# Editing a helical minibinder against a bacterial carrier domain

The binder covers a mostly helical face of its target, a bacterial carrier domain-containing protein. Phenylalanines and other nonpolar side chains lie among acidic residues and a few arginines, and the 91-residue binder lays two helices across them.

Target sequence: MTEVSNWLLSWFEQRGPVPGTTLEEKLQINYFESGLIDSMGVIELIAGVEDHFDIRFTERHFQERRFSFIGGLSEIIIQILQGEEGTNGVE

Starting binder: EEEEEEEEELEEAIEELEEQLDFAEILLFLMFRANRRYARMLAEAEEEGDDEEVERIERLLERARRVRKLLISVIRKLRALLRILRRRAAQ

Predicted complex (target, then binder):
Amino acid sequence: MTEVSNWLLSWFEQRGPVPGTTLEEKLQINYFESGLIDSMGVIELIAGVEDHFDIRFTERHFQERRFSFIGGLSEIIIQILQGEEGTNGVE
Amino acid sequence: EEEEEEEEELEEAIEELEEQLDFAEILLFLMFRANRRYARMLAEAEEEGDDEEVERIERLLERARRVRKLLISVIRKLRALLRILRRRAAQ
Repeated sequence: MTEVSNWLLSWFEQRGPVPGTTLEEKLQINYFESGLIDSMGVIELIAGVEDHFDIRFTERHFQERRFSFIGGLSEIIIQILQGEEGTNGVE
Repeated sequence: EEEEEEEEELEEAIEELEEQLDFAEILLFLMFRANRRYARMLAEAEEEGDDEEVERIERLLERARRVRKLLISVIRKLRALLRILRRRAAQ
């Protein structure tokens, strides 16, 4: 389990119980459809992630449906930190 | 046989883009709803003199504006691409 996944789960759990009995079950939750987050929460999540990890989501990240579930969002953040950080200024 | 594979790949691409568009449109809708709610909360925080809450909400609204602009751009691009692919599929 990554530092990113732990941070995200903690973020959601601070706001309410995350359904599931295992880590894998929680990571597969679609937080839009499950009601874990409302419209204001979505902005707070995006802002919190961008500020905490010092990243900026771009257009293509908002095209990815995996953005809407905890594990998928974790994957996007990890990819930004590992690969896109060094290549975001494509030369 | 190669024509059949290309047609199948085209249909799959269309379905994928439609799912991406649906997600982006839902997210944009949530951003508009959140903006209205935060505007009301900002007015309340200003009336109460809660300067820290005012600053927090103003920062969130500015972040939301950036995200909304990105989503509008994404939606325009997805719709344009879908028009092209749907025309090809109809031929």

Every structure and every effect on binding here is a computational prediction, not a measurement. Each candidate is made from, and compared with, the best design so far, called the reference.

## E19I/R37Q/K77E

What change in binding is predicted for E19I/R37Q/K77E?

Negligible. The binder gives up salt bridges from R37 to target D38 and from K77 to target E59. In return, its Q37 hydrogen-bonds to target S39 and its I19 rests against target R65. The gains may offset the losses, or none may matter much. The starting design remains the reference.

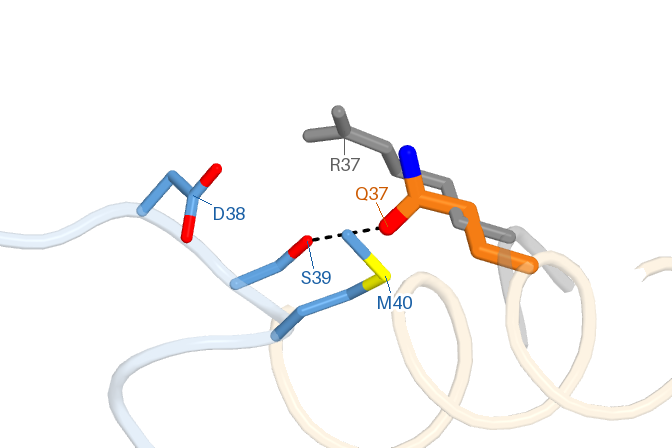
R37Q near target D38, S39 and M40, with the old side chain in gray, the new one in orange and target residues in blue. In every panel, a dashed line is a polar contact in that particular model; the description keeps to bonds found in a majority of the models.

## R33D/Y38F

Does R33D/Y38F weaken or strengthen the modelled grip on the target?

It strengthens it, and this candidate becomes the reference. On the first helix, binder R33 hardly reaches target S39, whereas the shorter D33 sits against it and forms a hydrogen bond. Binder F38 keeps the tyrosine's packing on target M40, I43 and E44, but lacks the hydroxyl that bonded to E44 and the M40 backbone. The ring seems to suffice here, though neither edit can be credited alone.

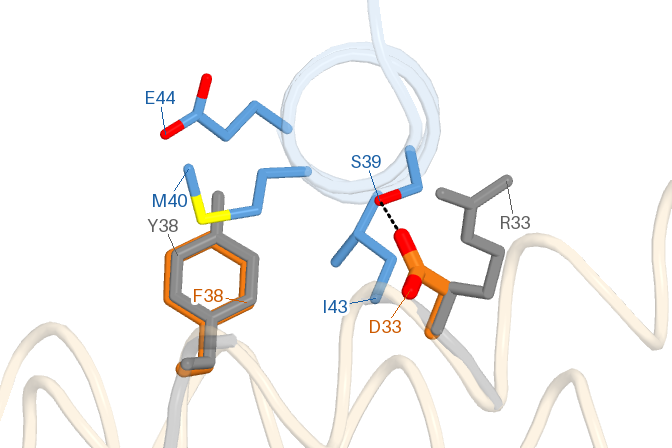
Y38F and R33D beside target S39, M40, I43 and E44.

## I26E

How is I26E expected to fare against the reference?

It fares better and is carried forward. Binder I26 has no lasting contact with the target, while E26 lies against target F32 and forms a salt bridge with target R65. That pairing plausibly outweighs the like charge of nearby target E33.

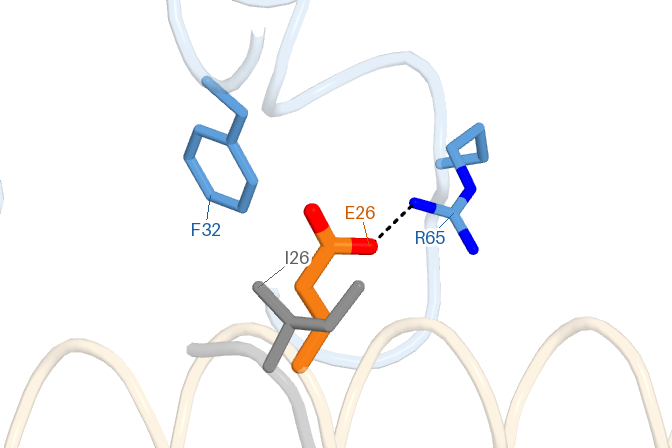
I26E with target F32 and R65.

## R66Q

Imagine the reference with only R66Q changed. How would its predicted affinity compare?

It would be comparable, so the reference stays. On the second helix, binder R66 pairs with target E50 and bonds to the backbone of target F57, but it also crowds the positive charge of target R56. Glutamine replaces all this with a hydrogen bond to that arginine. Relief from repulsion may balance the lost attraction.

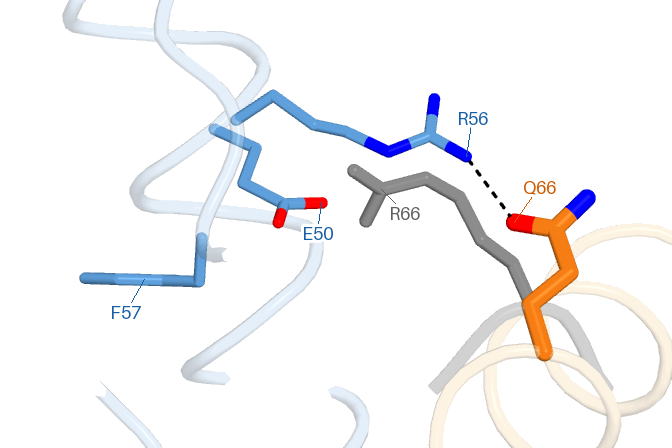
R66Q among target E50, R56 and F57.

## E26Q/A34S

Which word sums up the computed effect of E26Q/A34S on binding?

Decline. Neutral Q26 on the binder loses the salt bridge to target R65 and only grazes target F32. Binder S34 still touches target S39 and M40, but loses alanine's contact with target I43 and its backbone hydrogen bond to S39. Either edit could be responsible, and neither is kept.

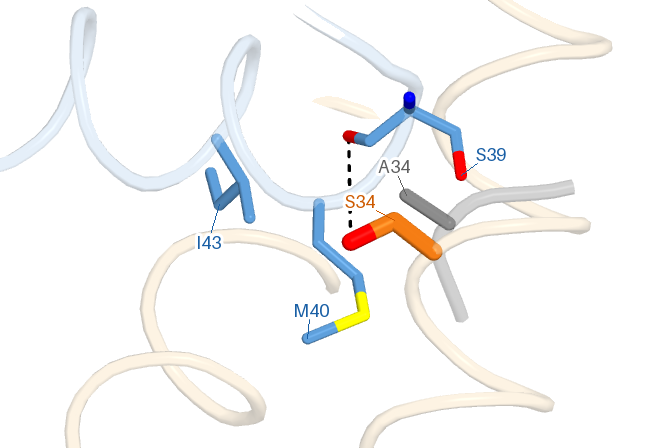
A34S next to target S39, M40 and I43.

## E26Q/A34S/L60Q

Is E26Q/A34S/L60Q predicted to tighten or loosen the binder's hold?

It loosens it greatly, and the candidate is dropped. Binder Q26 has no stable contact, and S34 repeats its earlier losses. Binder Q60 touches target I43 and E44 just as leucine does. Since L60Q is the only difference from the previous candidate, the steeper fall suggests that a polar amide is a poor neighbour for the nonpolar I43.

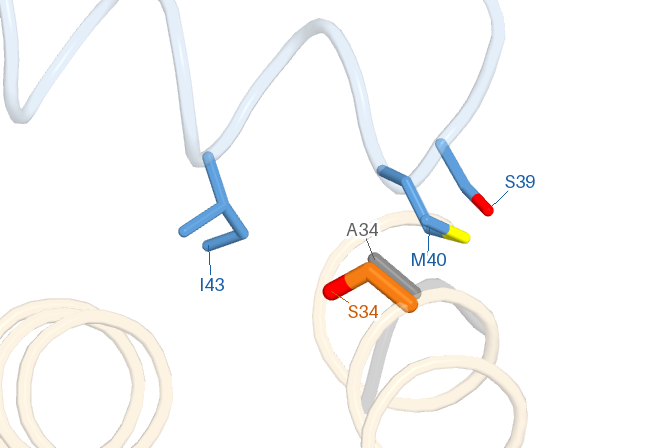
A34S in this candidate, with target S39, M40 and I43.

## M31G/A34S/R63K

How does M31G/A34S/R63K do in the prediction, relative to the reference?

It does far worse and is set aside. Glycine removes the packing of binder M31 on target V42 and I43, and may also destabilize the helix. Binder S34 again loses target I43. Binder K63 preserves the salt bridges to target E50 and D51, though not the hydrogen bond to the backbone of target A47. Lost nonpolar packing is a likely cause, but is not tested separately.

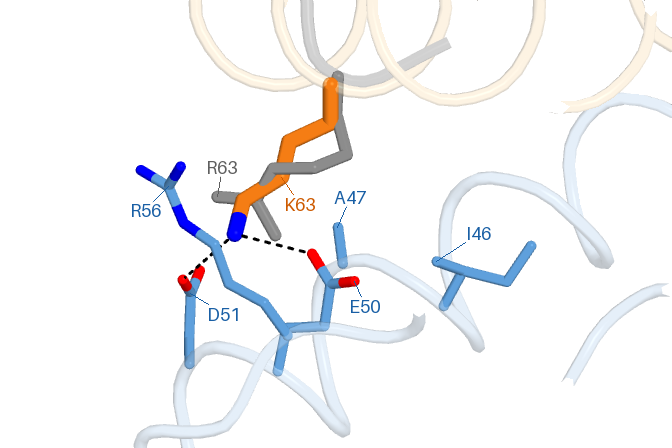
R63K near target I46, A47, E50, D51 and R56.

## R63L

If R63L were the only edit, what affinity would be expected?

Roughly that of the reference, which is retained. Binder R63 loses its salt bridges to target E50 and D51, its bond to the backbone of target A47 and its like-charge encounter with target R56. Leucine instead nestles against target I46 and A47. Nonpolar contact can apparently stand in for charge pairing here.

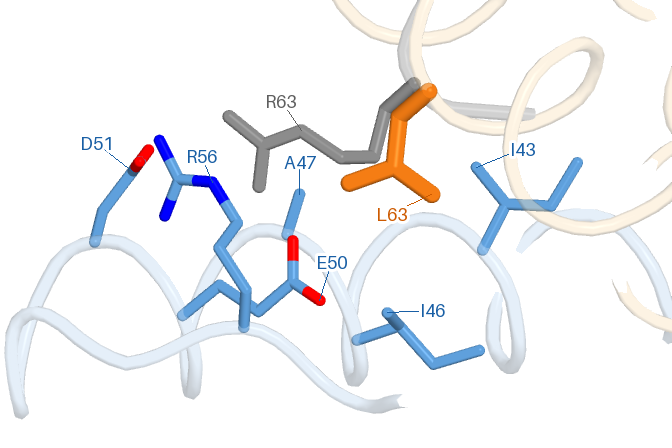
R63L with target I43, I46, A47, E50, D51 and R56.

## E19G/M41A/L70Q

Briefly, what shift in predicted binding follows E19G/M41A/L70Q?

Essentially none, and the reference stands. Binder E19, which in this reference forms a salt bridge with target R65, loses it as glycine. Binder A41 scarcely reaches target M40, which methionine packs against. Binder Q70 keeps leucine's contacts with target E59 and F62 and adds a hydrogen bond to the backbone of target F57. That bond may compensate, or the lost contacts may be minor.

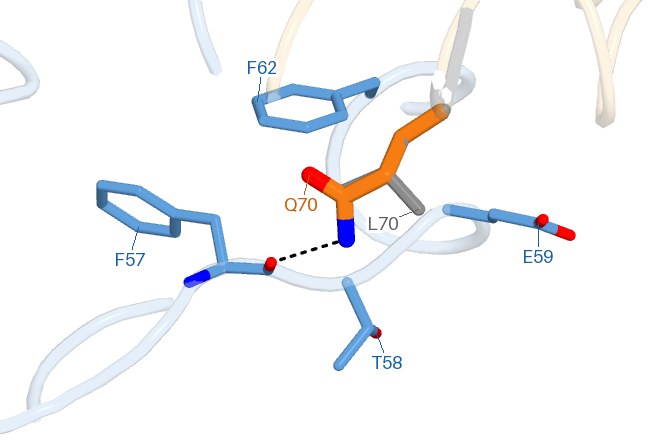
L70Q beside target F57, T58, E59 and F62.

## V74T

Does V74T strengthen or weaken the computed grip?

Neither, so it is not adopted. Binder V74 leans on target E59 and Q63. Threonine, similar in shape, keeps the first contact and turns the second into a hydrogen bond. With polar neighbours like these, the exchange appears to be an even one.

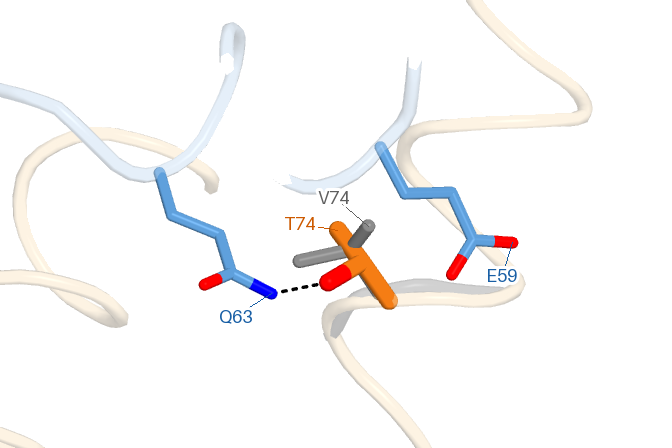
V74T with target E59 and Q63.

## E19I

How is E19I, on its own, predicted to fare?

About as well as the reference, which is unchanged. The binder trades a salt bridge with target R65 for packing against the same residue. Together with the glycine candidate, this suggests that the charge at binder position 19 is dispensable.

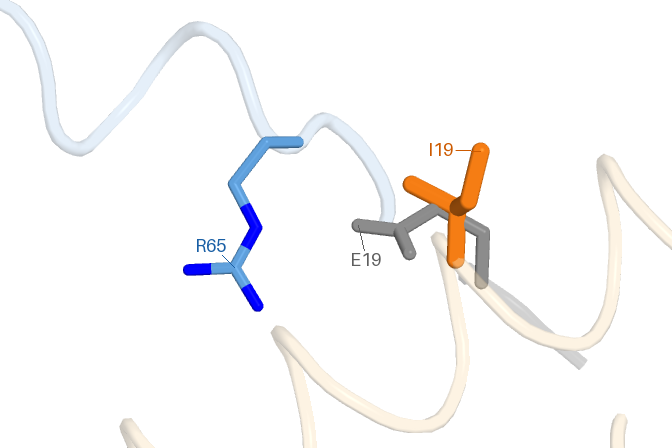
E19I next to target R65.

## M31Y/A34S/R66W

Picture the reference carrying M31Y/A34S/R66W. Where would its modelled affinity lie?

Lower, so these edits are left behind. Binder Y31 keeps target I43 but swaps V42 for I46. Binder W66 only brushes target R56 and loses arginine's bonds to target E50 and F57, although R66Q shed those without apparent cost. Binder S34 once more misses target I43. Every candidate with A34S has declined, which casts suspicion on it, but it never appears alone.

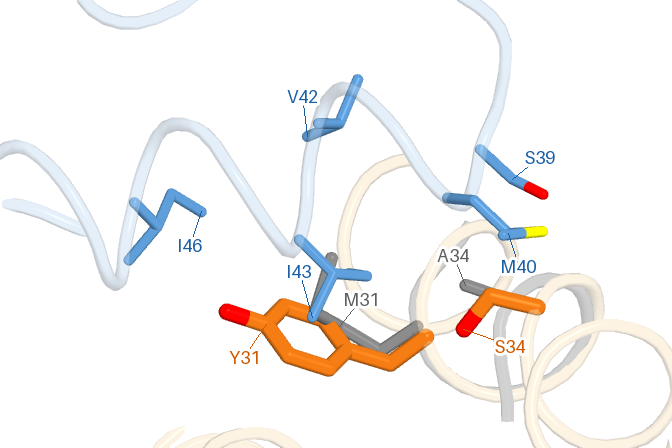
A34S and M31Y against target S39, M40, V42, I43 and I46.

## E19Y

What is the predicted consequence of E19Y for binding?

Weakening. Binder Y19 packs against target R65 in place of the salt bridge, but so does the tolerated isoleucine, so that swap does not explain the result. Elsewhere, binder F23 loses target Q63 and binder A34 loses its backbone bond to target S39. Perhaps the bulky ring nudges the first helix. The reference keeps E19.

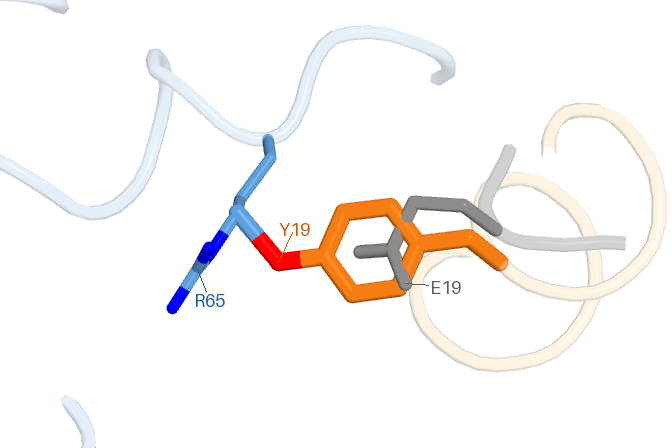
E19Y next to target R65.

## E26Y/L60V/L78W

Would E26Y/L60V/L78W be expected to firm up or weaken the grip?

It would weaken it sharply, and it is not kept. Binder Y26 forfeits the salt bridge to target R65, and the shorter V60 touches target I43 but no longer E44. Binder W78 gains packing on target Q63, while binder Q20 and F23 lose it, and F23 also loses target F62. The tryptophan may be displacing them, though the other edits could equally be at fault.

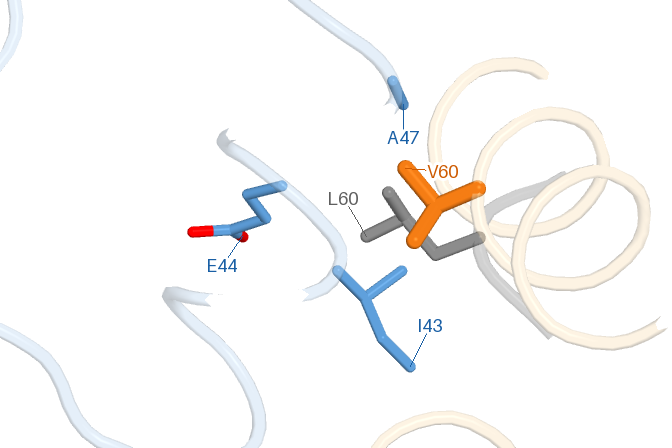
L60V near target I43, E44 and A47.

## A64Q/L71H

How does A64Q/L71H compare with the reference in the model?

It comes out far worse and is discarded. Binder Q64 still meets target I43 and binder H71 still meets target F62, but both now press polar groups against nonpolar side chains. Binder M31 also loses target V42 and I43. The probable cost is burying polar atoms without partners, and the share of each edit is unknown.

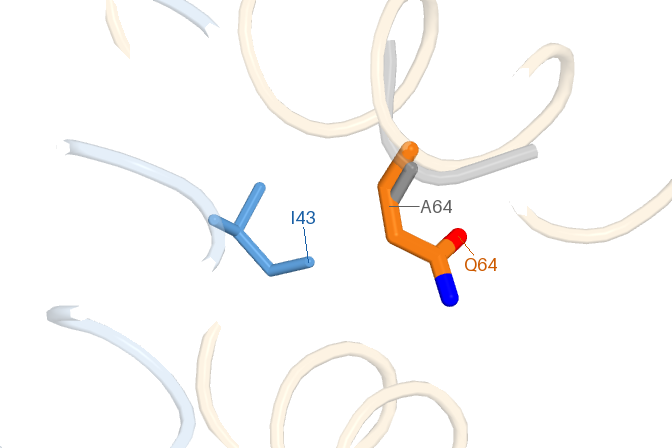
A64Q beside target I43.

## V67A

Suppose V67A is the sole difference. What happens to the predicted affinity?

It stays about level, and the reference keeps its valine. Binder position 67 touches target F62 with either residue, so a smaller nonpolar side chain seems sufficient.

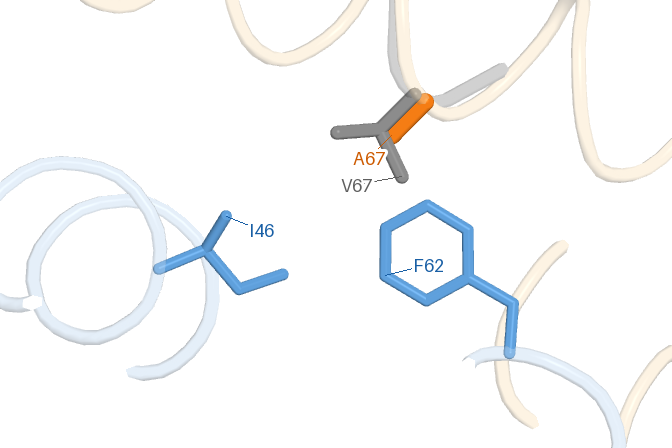
V67A with target I46 and F62.

## Q20R/L27F/V74G

What verdict describes the computed effect of Q20R/L27F/V74G on binding?

Improvement. This candidate becomes the reference. Binder F27 keeps leucine's contacts with target F32 and F62 and extends to target I46 and F67, plausibly filling this aromatic patch more fully. Binder R20 adds a hydrogen bond to target Q63 and lies against target R60 despite their like charges, while binder E16 gains a salt bridge to that arginine. Binder G74 largely lets go of target E59 and Q63. The gain belongs to the three edits as a set.

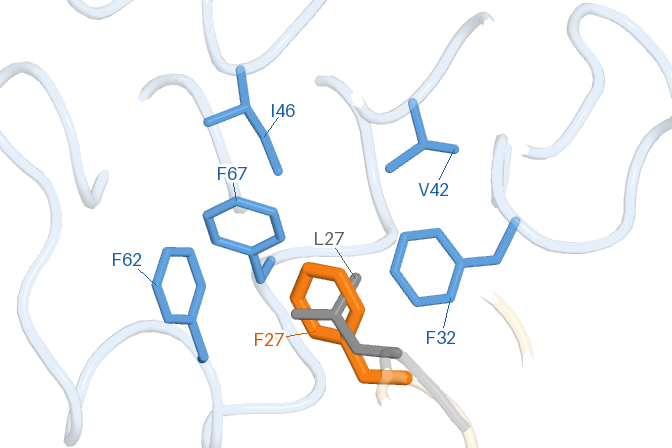
L27F among target F32, V42, I46, F62 and F67.

## M41Y/A64F

Does M41Y/A64F add to or subtract from the predicted grip?

Neither to any clear degree, so the reference holds. Binder Y41 stays on target M40 and adds a hydrogen bond to target D38. Binder F64 packs on target I43 as alanine does, while binder L60 loses that contact, so the packing may simply be redistributed. Position 64 evidently has room for a large nonpolar side chain in this setting.

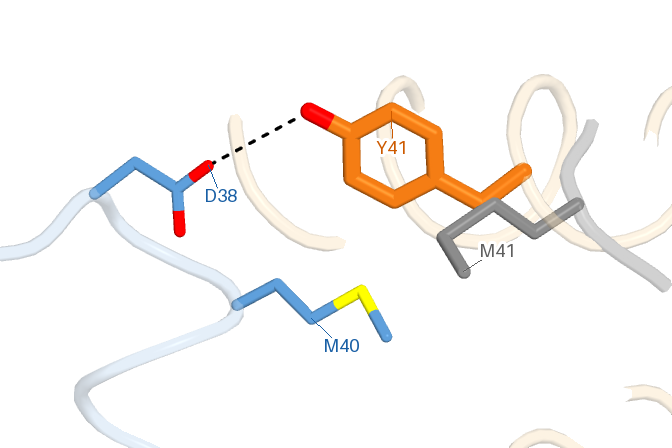
M41Y with target D38 and M40.

## What the target asks of a binder

The best design carries Q20R/I26E/L27F/R33D/Y38F/V74G. Its modelled interface is confident, and it is predicted to bind far better than the starting design.

Final binder: EEEEEEEEELEEAIEELEERLDFAEEFLFLMFDANRRFARMLAEAEEEGDDEEVERIERLLERARRVRKLLISGIRKLRALLRILRRRAAQ

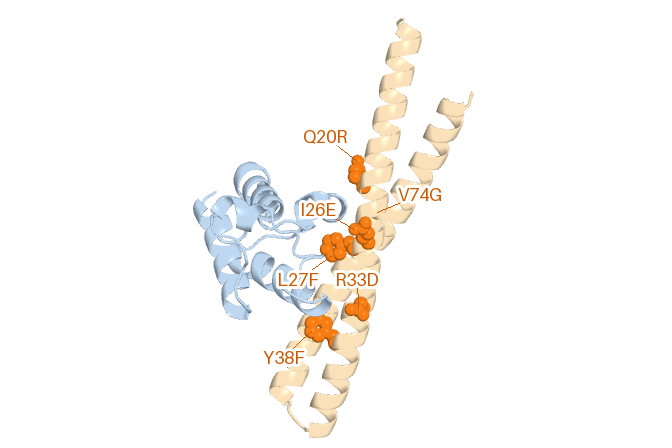
The final complex, with the target in pale blue, the binder in pale orange and side chains that differ from the start as orange spheres.

The predictions favor nonpolar cover over two neighbouring patches. Binder F23, F27, L30 and L71 cover the one formed by target F32, F62 and F67. Binder M31, F38, L60 and A64 surround target I43. At the edges, they favor glutamate at binder position 26, facing target R65. Binder D33 beside target S39 and R20 beside target Q63 also belong to favored candidates, though neither is tested alone.

Binder positions 63, 66, 67 and 74 each accept a substitution with little predicted change, and an extra hydrogen bond does not by itself promise a gain. The predictions argue against tyrosine at binder position 19 and glutamine at 60. With less certainty, because these edits come in groups, they also disfavor removing the charge at 26, replacing M31 or A34, and placing polar side chains at 64 and 71.